# Side-chain requirements for a minibinder against a halobacterial AIG2-like protein

An exposed β-strand edge offers backbone hydrogen bonds to almost any partner strand, so a binder must draw its specificity from the surrounding side chains. On the gamma-glutamylcyclotransferase AIG2-like domain-containing protein from Halobacteria, such an edge carries aromatic and aliphatic residues and is bordered by charged ones. The chemical problem was to cover the nonpolar surface while keeping its polar neighbours paired or solvated.

Target sequence: MDVFVYGTLTEPERVAGVLDSYVYVGPATLFGLHLVEGQYPTLAPRGETAGRLLRTEELDALDAYERVGEGLYRRVAIPLEAPDGHPDEAAVYVGDPDRLDADATWPDAGDGGDRDDAGGDRGSDEYGFADRVDSYLEREAVRVRLTP

Starting minibinder, 73 residues: SNMVDIFQKGKNPVHITVPYETLMLILRGLLDGEPLPPGFSPETIELARRALRSRKARRILVSLYEEWKRAQQ

Predicted structure:
């Protein structure tokens, strides 16, 4: 599995504490999301982020490091633009800005769909972080590009 | 050429940085028995050989090599 990394996992000594084996394939760019700071780095809609492409068999170790089971980060699959012979997708970890105290706003998931809301008032924050991220990725051309 | 960085800890520790194409030609020699061109570092070849003795590192390197082979066709 290929993983686009942009925060602490770009540092070899940090990754060596998490993974037994890996290869940094090369530098890469994530289009459609930009880096924001918080307690730990995360991503926000629009822009781009410089990072690295990492290959590993140990996604469970990365999920534990990013606390995916606790909802701190969400692992998503993003199309990968790379020379023939590379995988079609790379994984990316996106951190919940509320949990990370980061300045990122993800748009509501239901903006494109009509609701049967027959006269009721609707709060826009009924969608959680994961739904908002998934909705944005479905609507926007987010891509990882391996640097030639 | 693009540089790749290979890391493996444990019984067969490896940490090397090598051009991608150089690594693929070394893997072709080690995995498929093709002759290596002259001028490749014996140290780099031995470190790649050591990485192939590790189960996890071998899987990653074989996957890269098989992807590269498909791209050559």
């Amino acid at each position: 599995m290929d993983v686009f990394v942009y925060g602490t996992l770009t540092e070899p000594e940090r990754v060596a504490g998490v993974l037994d084996s890996y290869v940094y394939v090369g530098p890469a760019t994530l289009f459609g999301l930009h880096l924001v700071e918080g307690q730990y780095p995360t991503l926000a809609p629009r822009g781009e982020t410089a990072g690295r492409l990492l290959r590993t068999e140990e996604l469970d170790a990365l999920d534990a490091y990013e606390r995916v089971g606790e909802g701190l980060y969400r692992r998503v699959a993003i199309p990968l633009e790379a020379p023939d012979g590379h995988p079609d997708e790379a994984a990316v970890y996106v951190g919940d800005p509320d949990r990370l105290d980061a300045d990122a706003t993800w748009p509501d998931a239901g903006d494109g769909g009509d609701r049967d809301d027959a006269g009721g008032d609707r709060g826009s924050d009924e969608y959680g972080f994961a739904d908002r991220v998934d909705s944005y990725l479905e609507r926007e051309a987010v891509r990882v590009r391996l640097t030639p | 050429s693009n540089m790749v960085d290979i890391f493996q800890k444990g019984k067969n520790p490896v940490h090397i940085t090598v051009p991608y194409e150089t690594l693929m030609l070394i893997l072709r020699g080690l995995l498929d028995g093709e002759p290596l061109p002259p001028g490749f570092s014996p140290e780099t070849i031995e470190l790649a050989r050591r990485a192939l003795r590790s189960r996890k590192a071998r899987r990653i390197l074989v996957s890269l090599y098989e992807e590269w082979k498909r791209a050559q066709q």

All structures and effects on binding were computed from models of the complex, and none was measured.

In the starting model, the binder's first strand paired with target Y22 and Y24, while its third helix lay across target S21, V23 and R55. Each candidate was made from, and compared with, the current lead, initially this starting design.

## The third helix and its adjoining loop

I60W, in the binder's third helix, scored far below the starting design. Isoleucine had nestled against target S21, Y22, V23 and R55, whereas the tryptophan variant could not be placed reliably on the target. The indole was probably too large for this space.

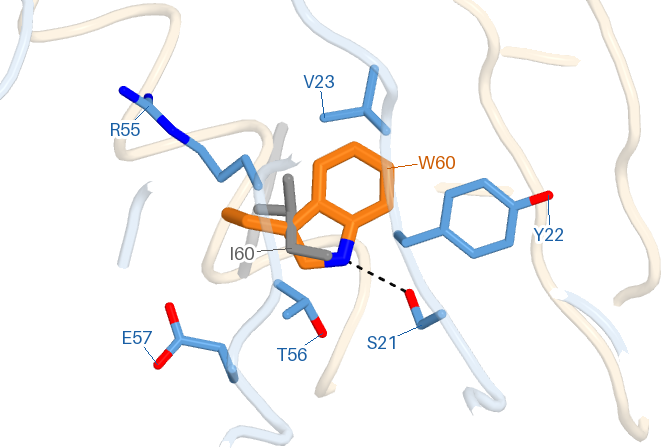
Binder change I60W beside target S21, Y22, V23 and R55, with the old side chain gray, the new one orange and target residues blue. Here and below, any dashes link polar atoms that lie close in one sampled model; only those that persist from model to model count as bonds in the text.

Predicted binding was weaker with K56N + E67H. Binder K56 had formed salt bridges with target D20 and E58, but asparagine only grazed the surface. Further along the helix, histidine exchanged the salt bridge to target R55 for a hydrogen bond to the G85 backbone and contact with P87. Lost charge pairing was a plausible cause, although the cost could not be assigned to either change.

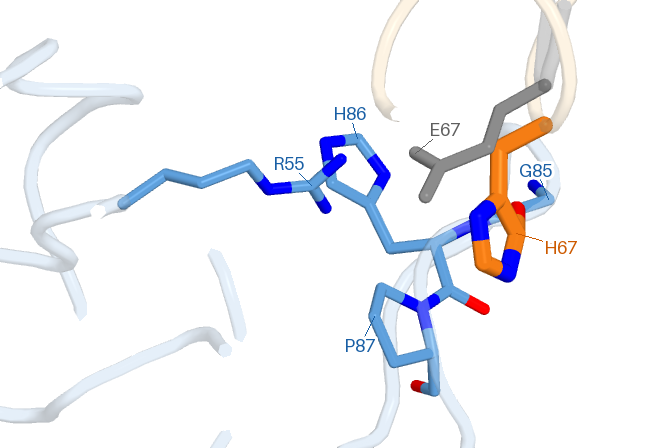
Binder change E67H with target R55, G85, H86 and P87.

S54E was predicted to be neutral. This loop serine had only brushed target S21, and glutamate found no lasting partner, so little was lost or gained.

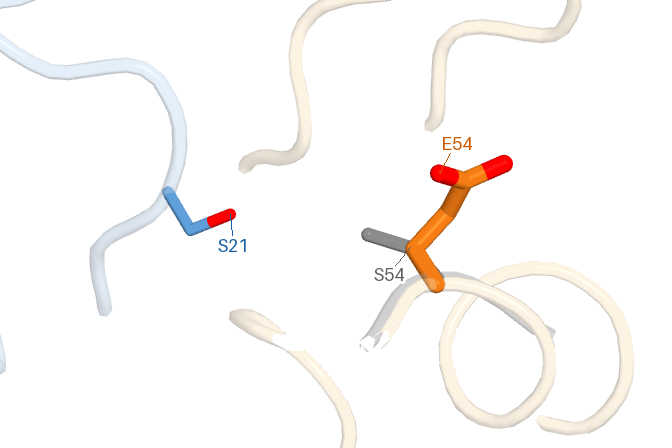
Binder change S54E near target S21.

## The amino terminus and first strand

N2M scored about level with the starting design, which remained the current lead. The asparagine, in the binder's terminal loop, had skimmed target T147, and methionine made similarly marginal contact with T147 and V25.

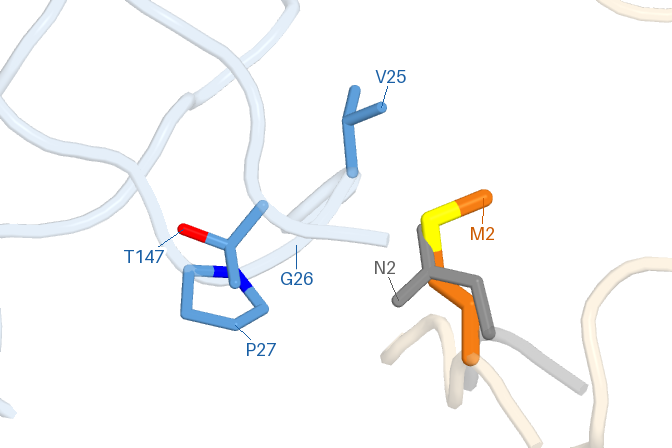
Binder change N2M with target V25, G26, P27 and T147.

D5E came out ahead in the prediction and became the current lead. This strand position kept its backbone hydrogen bond and contact with target Y24, while glutamate also touched target P12 and formed a salt bridge with R52. The extra methylene apparently brought the same charge within reach of the arginine. Elsewhere, binder A71 lost contact with target D84.

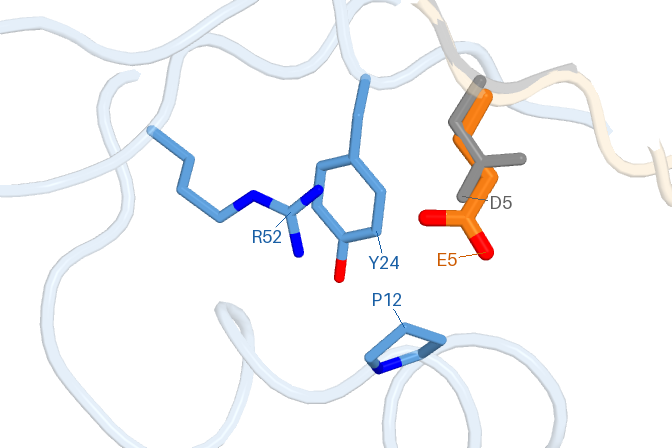
Binder change D5E with target P12, Y24 and R52.

## Helix and strand on either side of the target's edge

I60M was predicted to be deleterious. Methionine retained the contacts with target S21, V23 and R55 and added Y22 and T56. However, binder K56 lost its salt bridges to target D20 and E58, and binder V4 left target V25. The longer, unbranched chain may have shifted the binder, gaining local contact at the expense of interactions further away.

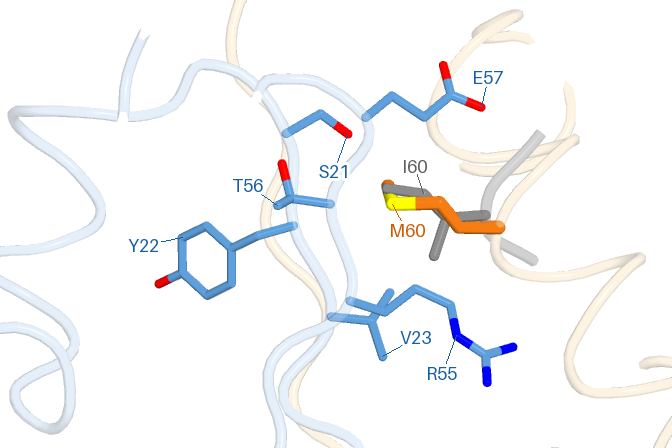
Binder change I60M among target S21, Y22, V23, R55 and T56.

The combination N2S + I60M also scored below the current lead. Serine, like asparagine, stayed at the fringe of the interface. Methionine again spread its contacts, while binder K56, V4 and L64 lost their interactions with target D20, V25 and V23, respectively. Given its result alone, I60M was the likely cause.

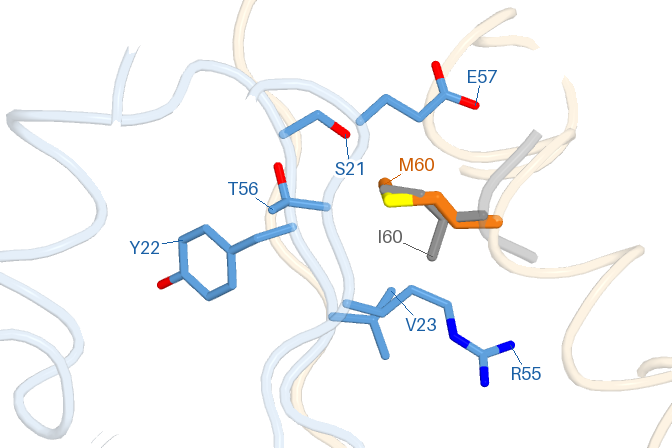
Binder change I60M with target S21, V23, R55, T56 and E57.

With F7I, predicted binding was weaker. The strand kept its backbone hydrogen bond to target Y22, but where phenylalanine had reached target A16, D20 and Y22, isoleucine met only Y22 and Y24. A broad aromatic ring seemed to cover this surface better than a short, branched chain.

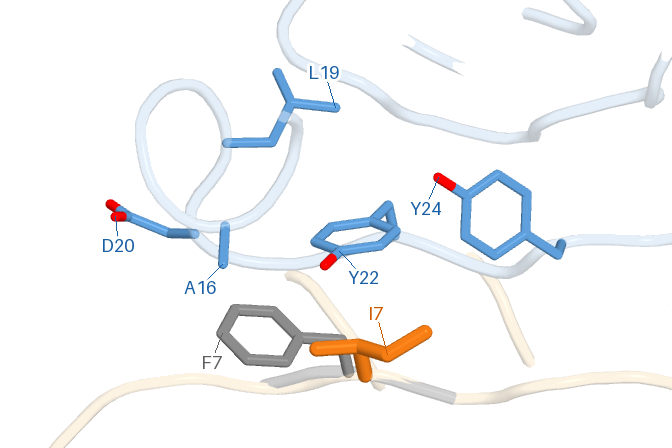
Binder change F7I with target A16, D20, Y22 and Y24.

L64F + E67Q, both in the third helix, came out behind in the prediction. Phenylalanine added target V25 to leucine's contacts with V23 and R55. Glutamine reduced the salt bridge with target R55 to a hydrogen bond, and binder R59 lost its salt bridge to target E57. As with E67H, removal of the acid accompanied a decline, but neither candidate isolated it.

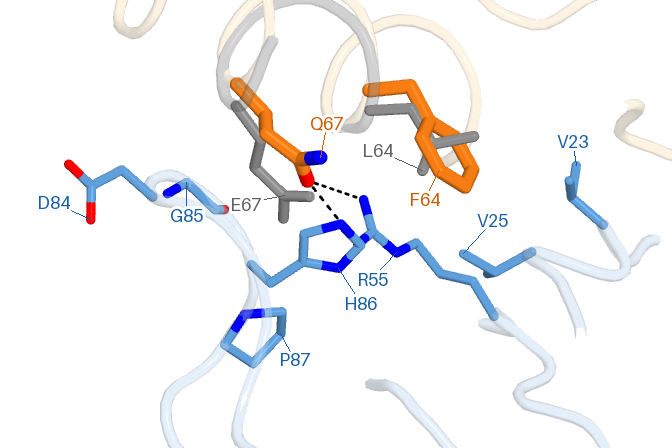
Binder changes L64F + E67Q with target V23, V25, R55, G85 and H86.

E5W scored far below the current lead. Glutamate's contacts with target P12, Y24 and R52 disappeared, including the backbone hydrogen bond, and tryptophan lay against V23 instead. Binder I6 lost target V23, and binder K9 lost its salt bridge to target D20, suggesting that the bulky ring disturbed the whole strand.

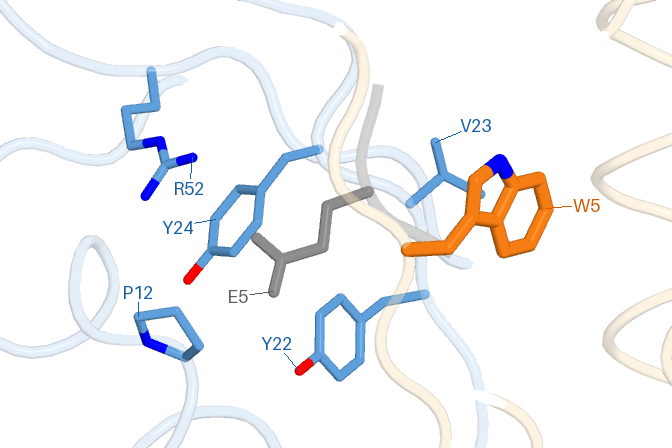
Binder change E5W with target P12, V23, Y24 and R52.

For S63E, in the third helix, the predicted effect was deleterious. A hydrogen bond to target R55 became a salt bridge, so the contacts did not explain the result. Possibly the new carboxylate sat unfavorably close to binder E67, which already engaged that arginine.

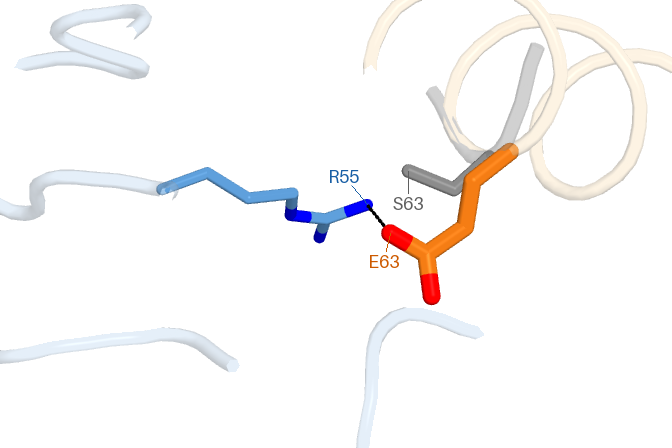
Binder change S63E beside target R55.

## The target's edge and flanking loops

Predicted binding was much stronger with F40V + A57S, and both changes were carried forward. Binder loop position 40 had no persistent target contact with either side chain. In the third helix, serine turned alanine's glancing approach to target S21 into a hydrogen bond. Binder F7 also shifted from target A16 and D20 toward P12 and Y24, binder I60 gained target T56, and binder V4 loosened from target V25. The new hydrogen bond offered the most direct explanation, but an indirect contribution from F40V could not be excluded.

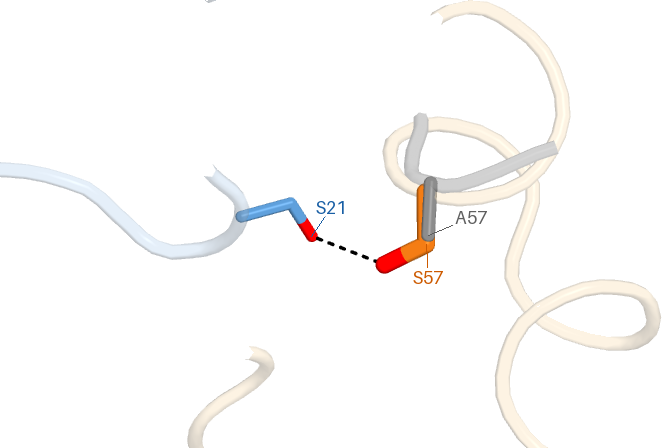
Binder change A57S beside target S21.

M3L + Q8R, in the first strand, fell far behind the new lead in the prediction. Before and after, position 3 only skirted target Y24, V25 and G26, as position 8 did target D20 and S21. Contacts were even gained elsewhere, leaving the large decline unexplained.

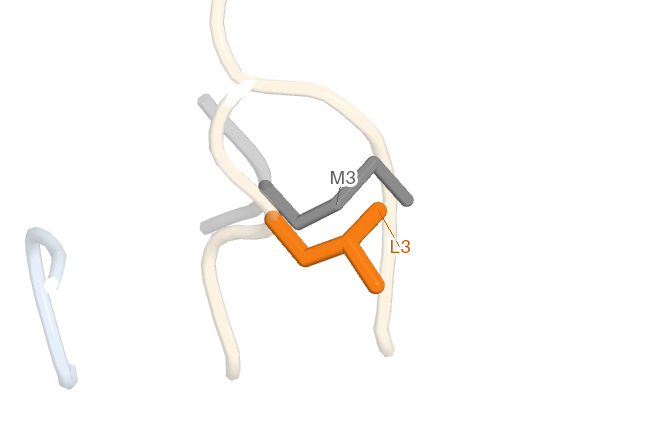
Binder change M3L, with no target residue close enough to be drawn.

V4A + L64Q was predicted to be strongly deleterious. Binder V4 had lain loosely along target V23 to V25, and binder L64 against target R55, but the variant gave no dependable docking arrangement. Both changes reduced nonpolar surface, which might have weakened the interface or the binder's own fold.

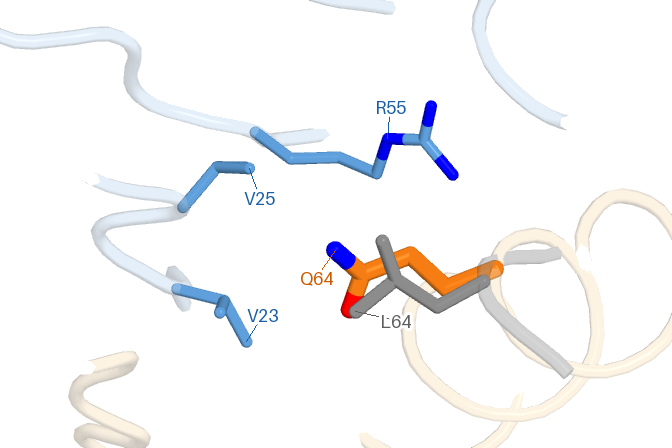
Binder change L64Q with target V23, V25 and R55.

F7Y + E67D scored above the current lead and replaced it. Tyrosine preserved the ring's contacts with target P12, Y22 and Y24, along with the backbone pairing. The shorter aspartate kept the salt bridge to target R55 but withdrew from G85, H86 and P87. Meanwhile, binder Y20 in the first helix gained a hydrogen bond to the target G85 backbone and contact with H86. The smaller acid may have made room for it, although neither change was tested alone.

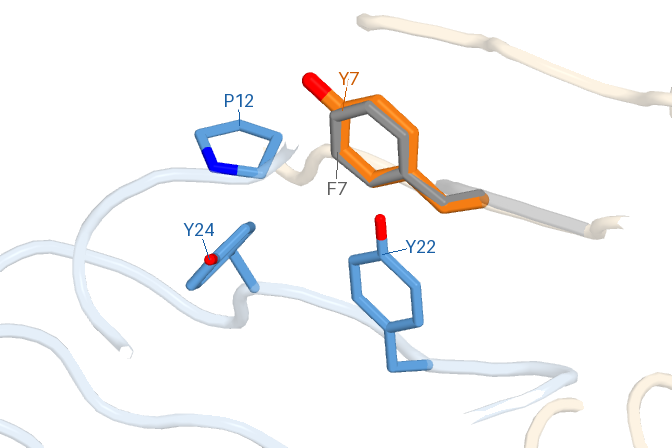
Binder change F7Y with target P12, Y22 and Y24.

N2L + L64M left predicted binding essentially unchanged and was not retained. In the terminal loop, leucine traded contact with target G26 and a hydrogen bond to the T147 backbone for nonpolar contact with V25 and L146. Methionine at binder position 64 kept target V23 and R55, while binder S63 lost a backbone hydrogen bond to that arginine. These exchanges appeared to balance.

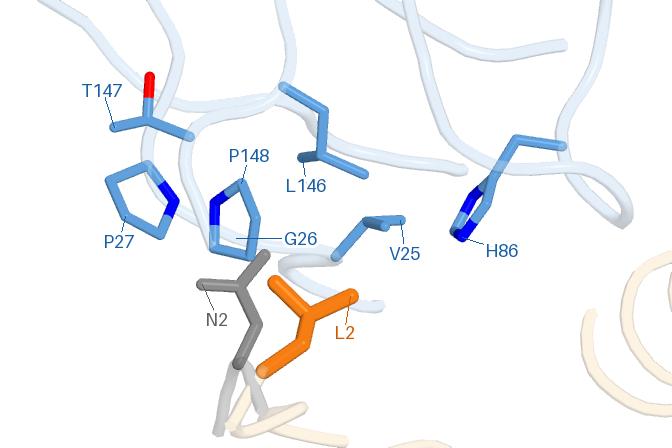
Binder change N2L with target V25, G26, L146 and T147.

## The assembled interface

The best design carried D5E + F7Y + F40V + A57S + E67D. It scored far above the starting design, and its interface was predicted with confidence.

Final sequence: SNMVEIYQKGKNPVHITVPYETLMLILRGLLDGEPLPPGVSPETIELARRALRSRKSRRILVSLYEDWKRAQQ

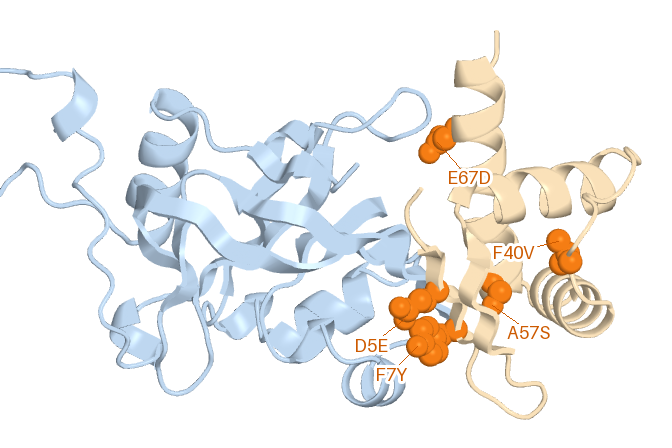
The whole final complex, with the target pale blue, the binder pale orange and side chains that differ from the start as orange spheres.

Along the binder's strand, the predictions favored backbone pairing with target Y22 and Y24, supported by a glutamate at position 5 long enough to reach target R52 and an aromatic ring at position 7. Binder I6 against target V23 and binder K9 paired with target D20 completed this segment, although neither was varied.

On the third helix, they favored isoleucine at position 60 and serine at 63. Evidence from paired changes also pointed to lysine at 56 near target D20 and E58, a small hydrogen-bonding residue at 57 facing target S21, leucine or methionine at 64, and an acid at 67 for target R55. Binder positions 2 and 54 appeared tolerant.

The predictions disfavored tryptophan at binder positions 5 and 60, methionine at 60, isoleucine at 7 and an added acid at 63, as well as the pairs M3L + Q8R and V4A + L64Q. Extra local contacts were not sufficient in themselves, and the favored side chains were those that fitted while preserving strand pairing and the surrounding salt bridges.